The target is a JAB domain-containing protein from Halobacteria.

Target sequence: MTPRLLVTADVCSKTRRGLRSHSPPHEDHEGVVYWAGRSIPDESTKVALSVVVPEATTTPGSYDVSSVANAAVINAIHEHDLELIATVHSHPGERTSHSDLDSEAAQLPHDGYFSIVVPNYAEDGVRPYTECGVHVYRDGTFVELDASAIEDRVETLPSAPSYVDTREQ

Starting binder sequence: MSIKDIMRELLDYVKPYLEDNPEVIEALEKAIENAGETGISLFEFDLAVLYALKKEGVDLEEISKEMDRRIKKWRKKMRKERRRRQ

Predicted structure:
Amino acid sequence: MTPRLLVTADVCSKTRRGLRSHSPPHEDHEGVVYWAGRSIPDESTKVALSVVVPEATTTPGSYDVSSVANAAVINAIHEHDLELIATVHSHPGERTSHSDLDSEAAQLPHDGYFSIVVPNYAEDGVRPYTECGVHVYRDGTFVELDASAIEDRVETLPSAPSYVDTREQ
Amino acid sequence: MSIKDIMRELLDYVKPYLEDNPEVIEALEKAIENAGETGISLFEFDLAVLYALKKEGVDLEEISKEMDRRIKKWRKKMRKERRRRQ
């Protein structure tokens, strides 16, 4: 069963910012960020709460994240008592697919992990999700969701302040 | 040399830190067998290894530097092999 992915509006806006932050001032580069959050107890729902931007070496056609940079990401996620929910990266142009292979495999610790490919250097951000390549790790491979599945499974939640005091003087 | 070779090298390197959790080692071995176009990439495998180590309470600073050294060495060898075949 494909997990449901809930993404706050703030994560969406910060994803665009993070992905584009890898580009130098006058040239678009591929970018990468991670989504951190929590799994809901029924294991069918994941919530992305934070965007983590790794140190990366990038070009217009590639990105590279070292093991040291990934360790810093993992440490930050762990320090905030969060889980790694997704990798999100951008591509030049509109190609957002991966190759498909049929397989049956043992479950990894990250079953239900998302990989999201954002077209056009994330110029327009991560929404609508149906214009992105949305992939879910299952049984040893990433399975691409079609537009109907994306519409059913990926939703934006409003971002609200953590504290609002409406008491007047 | 294949991408699976470097993945196996990395797993062998970190295996002593994961010995109390053979199910994790087995899962990573199966990920190596499925590596490729629709399977796990070296980038994703690297991330999975670090994530597993962190869950075991392992300090990642020196391990991640050593993983980077091995990946860099492997990439250098792959470039030499590609040039010789051409």

Every structure and binding outcome described here comes from computation, not measurement.

The first variant combines I40P and A48F. Binder Ile40, in a loop, only grazes target Leu108 and Gly140, and Ala48, in helix 3, makes no lasting contact. Carrying both substitutions, the binder is predicted to bind better than the starting design. Pro40 rests against target Tyr137, while Phe48 packs on His110, Tyr113 and Tyr137 and forms a backbone hydrogen bond to His110. Nearby, binder Lys30 gains a salt bridge to target Asp139. The phenyl ring plausibly fills an aromatic patch beyond alanine's reach, although the two substitutions are not separated here. This variant becomes the running best.

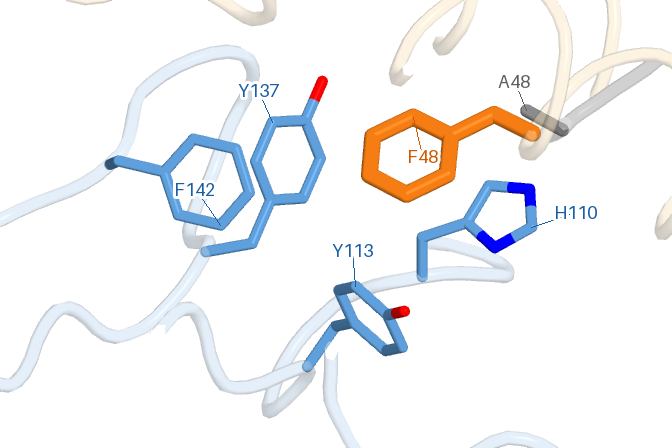
A48F beside target His110, Tyr113, Tyr137 and Phe142, with the old side chain in gray, the new one in orange and target residues in blue. Each close-up shows one of several predicted models, with close polar atoms joined by dashes; the text counts only contacts that most of the models share.

T38G removes a loop side chain. Binder Thr38 hydrogen-bonds to target Thr141 and pairs its backbone with that of Phe142. Relative to the running best, T38G makes an equivalent binder in the prediction. The bonds to Thr141 disappear, but glycine keeps the backbone pairing, which suggests that the main chain matters more here than the side chain. Thr38 is retained.

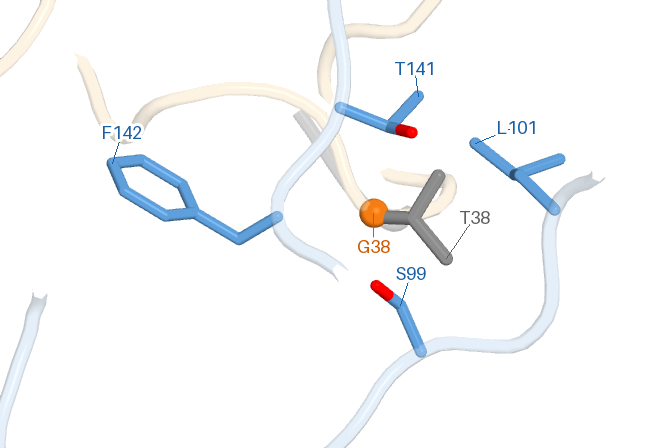
T38G with target Ser99, Leu101, Thr141 and Phe142.

F48L replaces the binder ring that lies against target His110, Tyr113 and Tyr137. The F48L variant is predicted to bind less avidly than the running best. Leucine preserves the contacts with His110 and Tyr137 but loses Tyr113. Hydrophobic character alone seems insufficient, and the patch probably rewards the reach and flat face of a ring. Phe48 stays.

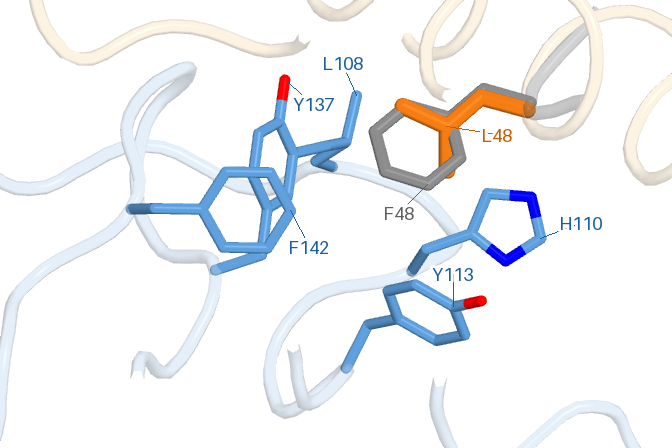
F48L with target Leu108, His110, Tyr113, Tyr137 and Phe142.

L60Q and R75F both alter helix 4. Binder Leu60 packs on target Ala71 and Ile74, and binder Arg75 forms a salt bridge with target Asp64. The pair is expected to render the binder less potent than the running best. Gln60 barely reaches leucine's former partners, and Phe75 finds no stable contact. Either the lost nonpolar packing or the lost charge pair could be responsible, and neither substitution is kept.

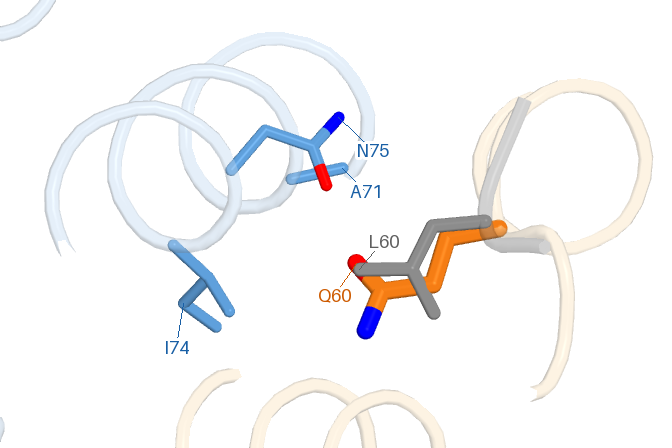
L60Q with target Ala71, Ile74 and Asn75.

F48T puts a small, polar, branched residue in place of the binder ring that touches target His110, Tyr113 and Tyr137. With F48T, modelled binding is impaired in relation to the running best. Thr48 touches only target Leu108, and the binder shifts on the surface, losing the Lys30 salt bridge and the backbone pairing at Thr38. Like leucine, threonine appears unable to span the aromatic patch, so Phe48 again remains.

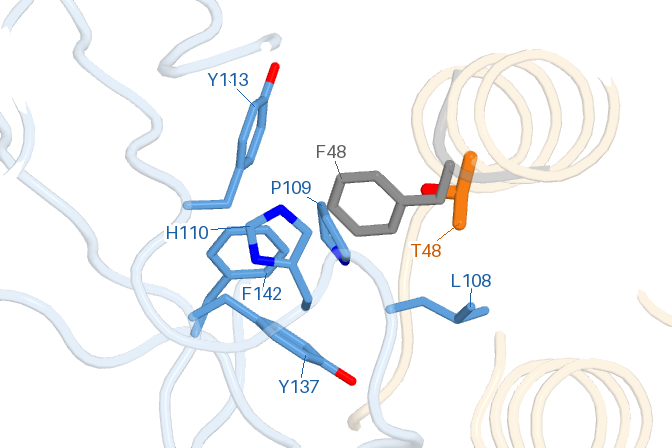
F48T with target Leu108, Pro109, His110, Tyr113, Tyr137 and Phe142.

F43N and D46V change neighbors in helix 3. Binder Phe43 packs on target Tyr63 and Thr87, while Asp46 hydrogen-bonds to Ser67 and Asn70. Relative to the running best, these substitutions make a better predicted binder. Asn43 hydrogen-bonds to target Tyr34 and Asn70, Val46 packs on Ser67, and binder Glu44 gains a hydrogen bond to Ser115. The polar and nonpolar roles have in effect changed places. This may satisfy the target's polar groups without the cost of stripping water from a charged aspartate, but the credit belongs to the pair. Both enter the running best.

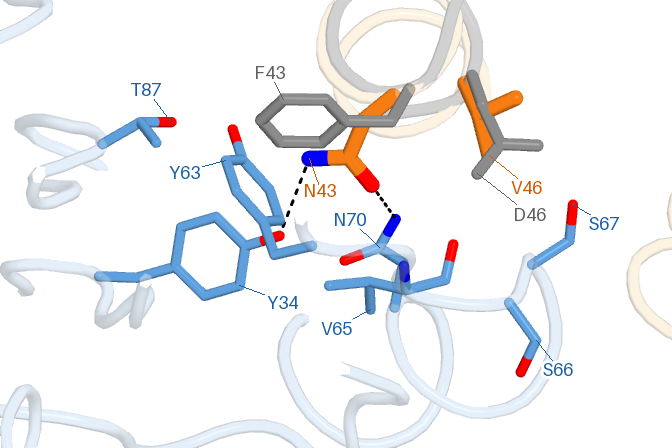
F43N and D46V with target Tyr34, Tyr63, Ser67, Asn70 and Thr87.

Y51D exchanges a large aromatic residue for a short acidic one in helix 3, where binder Tyr51 packs on target Ile74 and Leu84. The Y51D variant is expected to bind more avidly than the running best. Asp51 still touches both residues and adds hydrogen bonds to target His78 and His110, although the backbone bond from binder Phe48 to His110 is lost. A carboxylate is a good partner for histidine side chains, and bridging the two probably explains the gain. Y51D is carried forward.

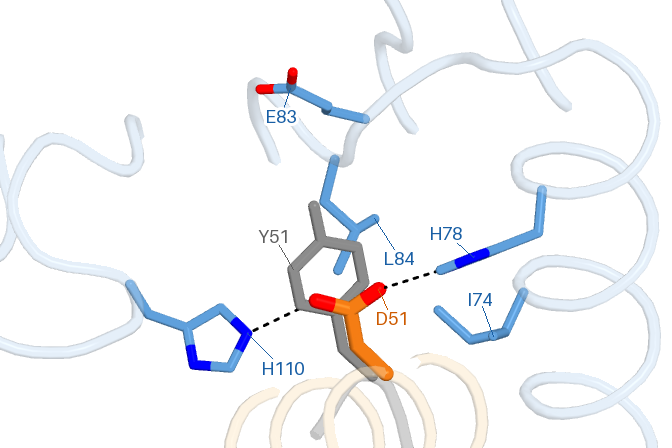
Y51D with target Ile74, His78, Leu84 and His110.

E44H alters a helix 3 residue of the binder that packs on target Phe142 and hydrogen-bonds to Ser115. The prediction is that E44H leaves the binder about as potent as the running best. Histidine keeps the packing and gives up the hydrogen bond. That bond may contribute little, or the ring's contact with Phe142 may compensate. The running best keeps Glu44.

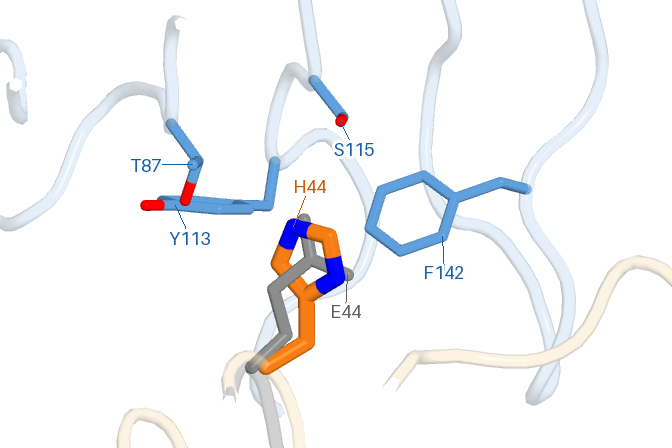
E44H with target Thr87, Tyr113, Ser115 and Phe142.

K30H and N34T lie in helix 2. Binder Lys30 packs on target Leu108 and forms the salt bridge with Asp139, while Asn34 touches Gly140 and Thr141 and hydrogen-bonds to the Gly140 backbone. Carrying both, the binder is essentially unchanged in computed binding relative to the running best. His30 hydrogen-bonds to Asp139, Thr34 preserves the bond to Gly140, and binder Thr38 picks up one to Thr141. This target loop seems to accept alternative hydrogen-bond donors. Neither substitution is adopted.

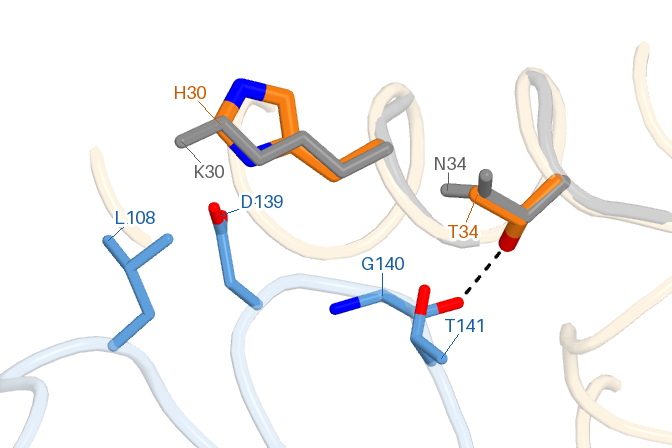
K30H and N34T with target Leu108, Asp139, Gly140 and Thr141.

L50T and K54E change the part of helix 3 that faces a target helix. Binder Leu50 packs on target Asn70 and Ala71, and Lys54 lies along Ile74, Asn75 and His78, hydrogen-bonding to Asn75. Relative to the running best, the pair makes a far poorer predicted binder. No reliable bound arrangement emerges, so new contacts cannot be assigned. Threonine offers less nonpolar surface, and glutamate reverses a charge close to binder Asp51. Either might disrupt the fit, and both are discarded.

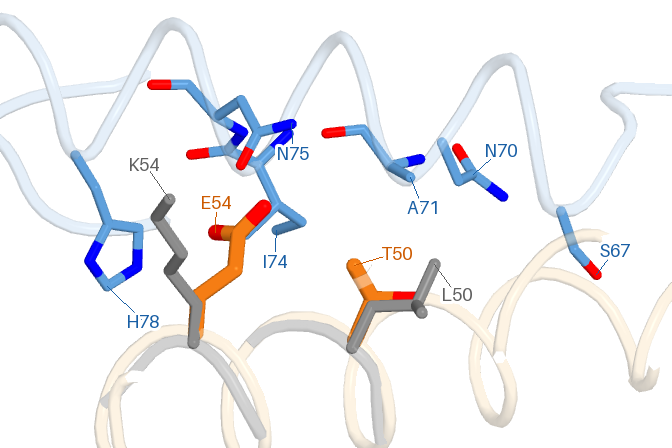
L50T and K54E, laid onto the earlier design's pose, with target Asn70, Ala71, Ile74, Asn75 and His78.

K30E and N43R come next. Binder Lys30 pairs with target Asp139 and packs on Leu108, while Asn43 hydrogen-bonds to target Tyr34 and Asn70. This variant is predicted to bind much less avidly than the running best. Glu30 makes only glancing contacts, and Arg43 packs on target Tyr63 without either of asparagine's bonds. Repulsion between Glu30 and Asp139 is plausible, as is a poor fit of the long arginine, but their shares cannot be separated. The running best stands.

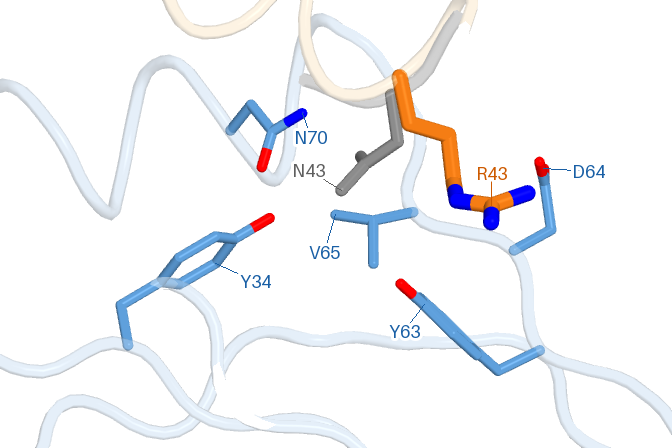
N43R with target Tyr34, Tyr63, Asp64, Val65 and Asn70.

T38G and F48L are now applied together. In the running best, binder Thr38 packs on target Thr141 and pairs with the Phe142 backbone, and Phe48 contacts His110, Tyr113 and Tyr137. The combination is expected to render the binder far less potent. Gly38 keeps the backbone pairing, but Leu48 touches only Tyr137, and binder Glu23 and Ala27 lose contact with target Pro109. The earlier single substitutions point to F48L as the likelier cause, although a more flexible glycine loop could compound the loss in this background. Neither is kept.

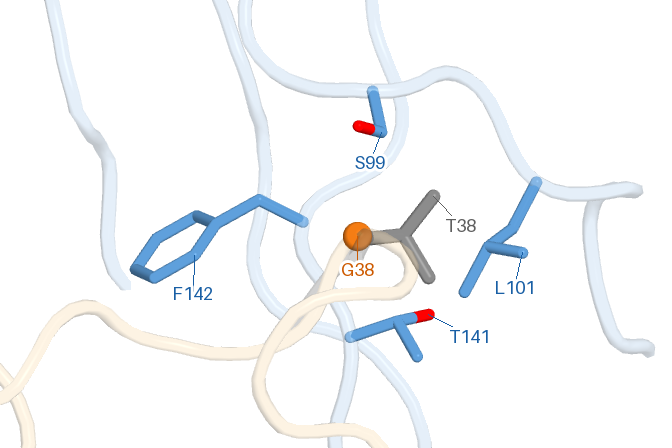
T38G with target Ser99, Leu101, Thr141 and Phe142.

S64K lengthens a helix 4 side chain at a point where binder Ser64 sits against target Ser67 and Val68. Carrying S64K, the binder is severely impaired in predicted binding compared with the running best. The model yields no dependable placement on the target. The likely reason is that the helices approach closely here, leaving room for serine but not for a long, charged lysine. Ser64 stays.

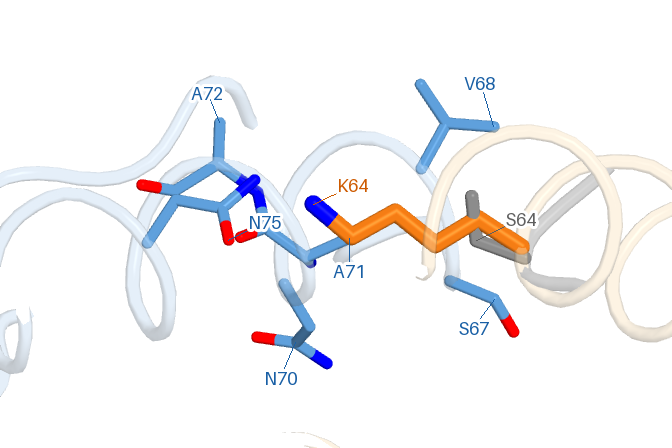
S64K, laid onto the earlier design's pose, with target Ser67, Val68, Asn70 and Ala71.

A31L and L47I both exchange one nonpolar residue for another. Binder Ala31, in helix 2, just brushes target Tyr137 and Gly140, while Leu47, in helix 3, packs on Tyr34, Asn70, Ile74 and Leu84. Relative to the running best, the pair makes a much poorer binder in the model. Ile47 keeps the same partners and Leu31 packs on Tyr137, while binder Pro40 loses Tyr137 and Glu23 loses Pro109. These contacts do not readily explain so large a drop. Leu31 may crowd the neighboring loop, or isoleucine's branching near the backbone may suit the helix poorly. Both are set aside.

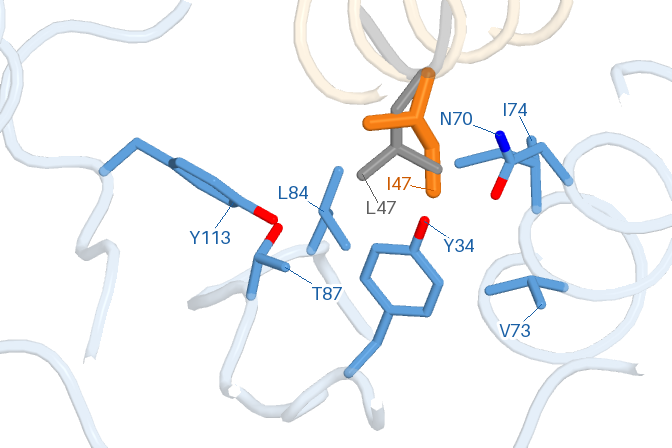
L47I with target Tyr34, Asn70, Val73, Ile74 and Leu84.

L47M introduces an unbranched side chain where binder Leu47 meets target Tyr34, Asn70, Ile74 and Leu84. The L47M variant is expected to bind about as well as the running best. Methionine retains these contacts and also reaches target Val73. Its flexible chain apparently adapts to the site, though the added contact brings no clear gain. Leu47 is retained.

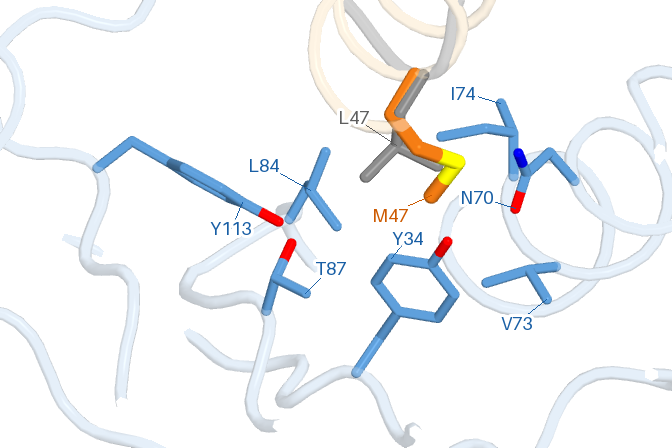
L47M with target Tyr34, Asn70, Val73, Ile74 and Leu84.

The best design overall carries I40P, F43N, D46V, A48F and Y51D, and it is predicted to bind far better than the starting design, with a confidently modelled interface.

Final binder sequence: MSIKDIMRELLDYVKPYLEDNPEVIEALEKAIENAGETGPSLNEFVLFVLDALKKEGVDLEEISKEMDRRIKKWRKKMRKERRRRQ

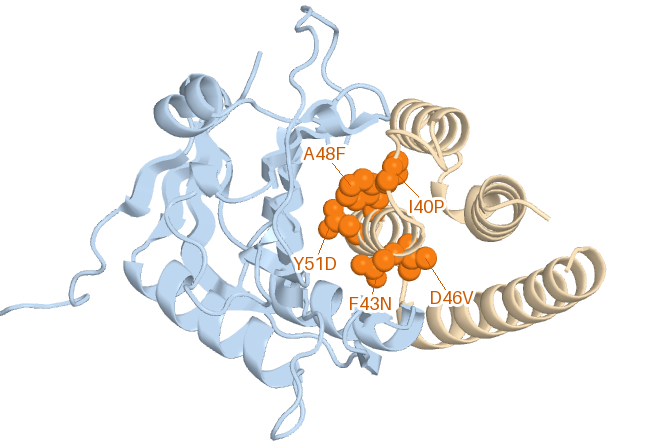
The final complex, with the target in pale blue, the binder in pale orange and the side chains that differ from the start as orange spheres.

Against this target, the predictions favor a binder whose helix 3 combines nonpolar packing with well-placed polar groups. Position 48 calls for an aromatic ring against target His110, Tyr113 and Tyr137, where leucine and threonine both fall short. Position 47 accepts leucine or methionine against target Tyr34, Ile74 and Leu84, and position 51 prefers aspartate to tyrosine between His78 and His110. Asn43 and Val46 are favored as a pair beside target Tyr34, Ser67 and Asn70, and Pro40 is favored in company with Phe48.

Along the target helix, the models support a small residue at binder position 64 and the retention of Leu50, Lys54 and Leu60, together with Arg75 for target Asp64, although those four were changed only in pairs. At the target loop around Asp139 and Gly140, hydrogen-bond donors at binder positions 30 and 34 suffice. Positions 38 and 44 show some latitude, with the backbone of 38 still paired to target Phe142. The predictions argue most strongly against lysine at 64 and against the combinations L50T with K54E, K30E with N43R, T38G with F48L, and A31L with L47I.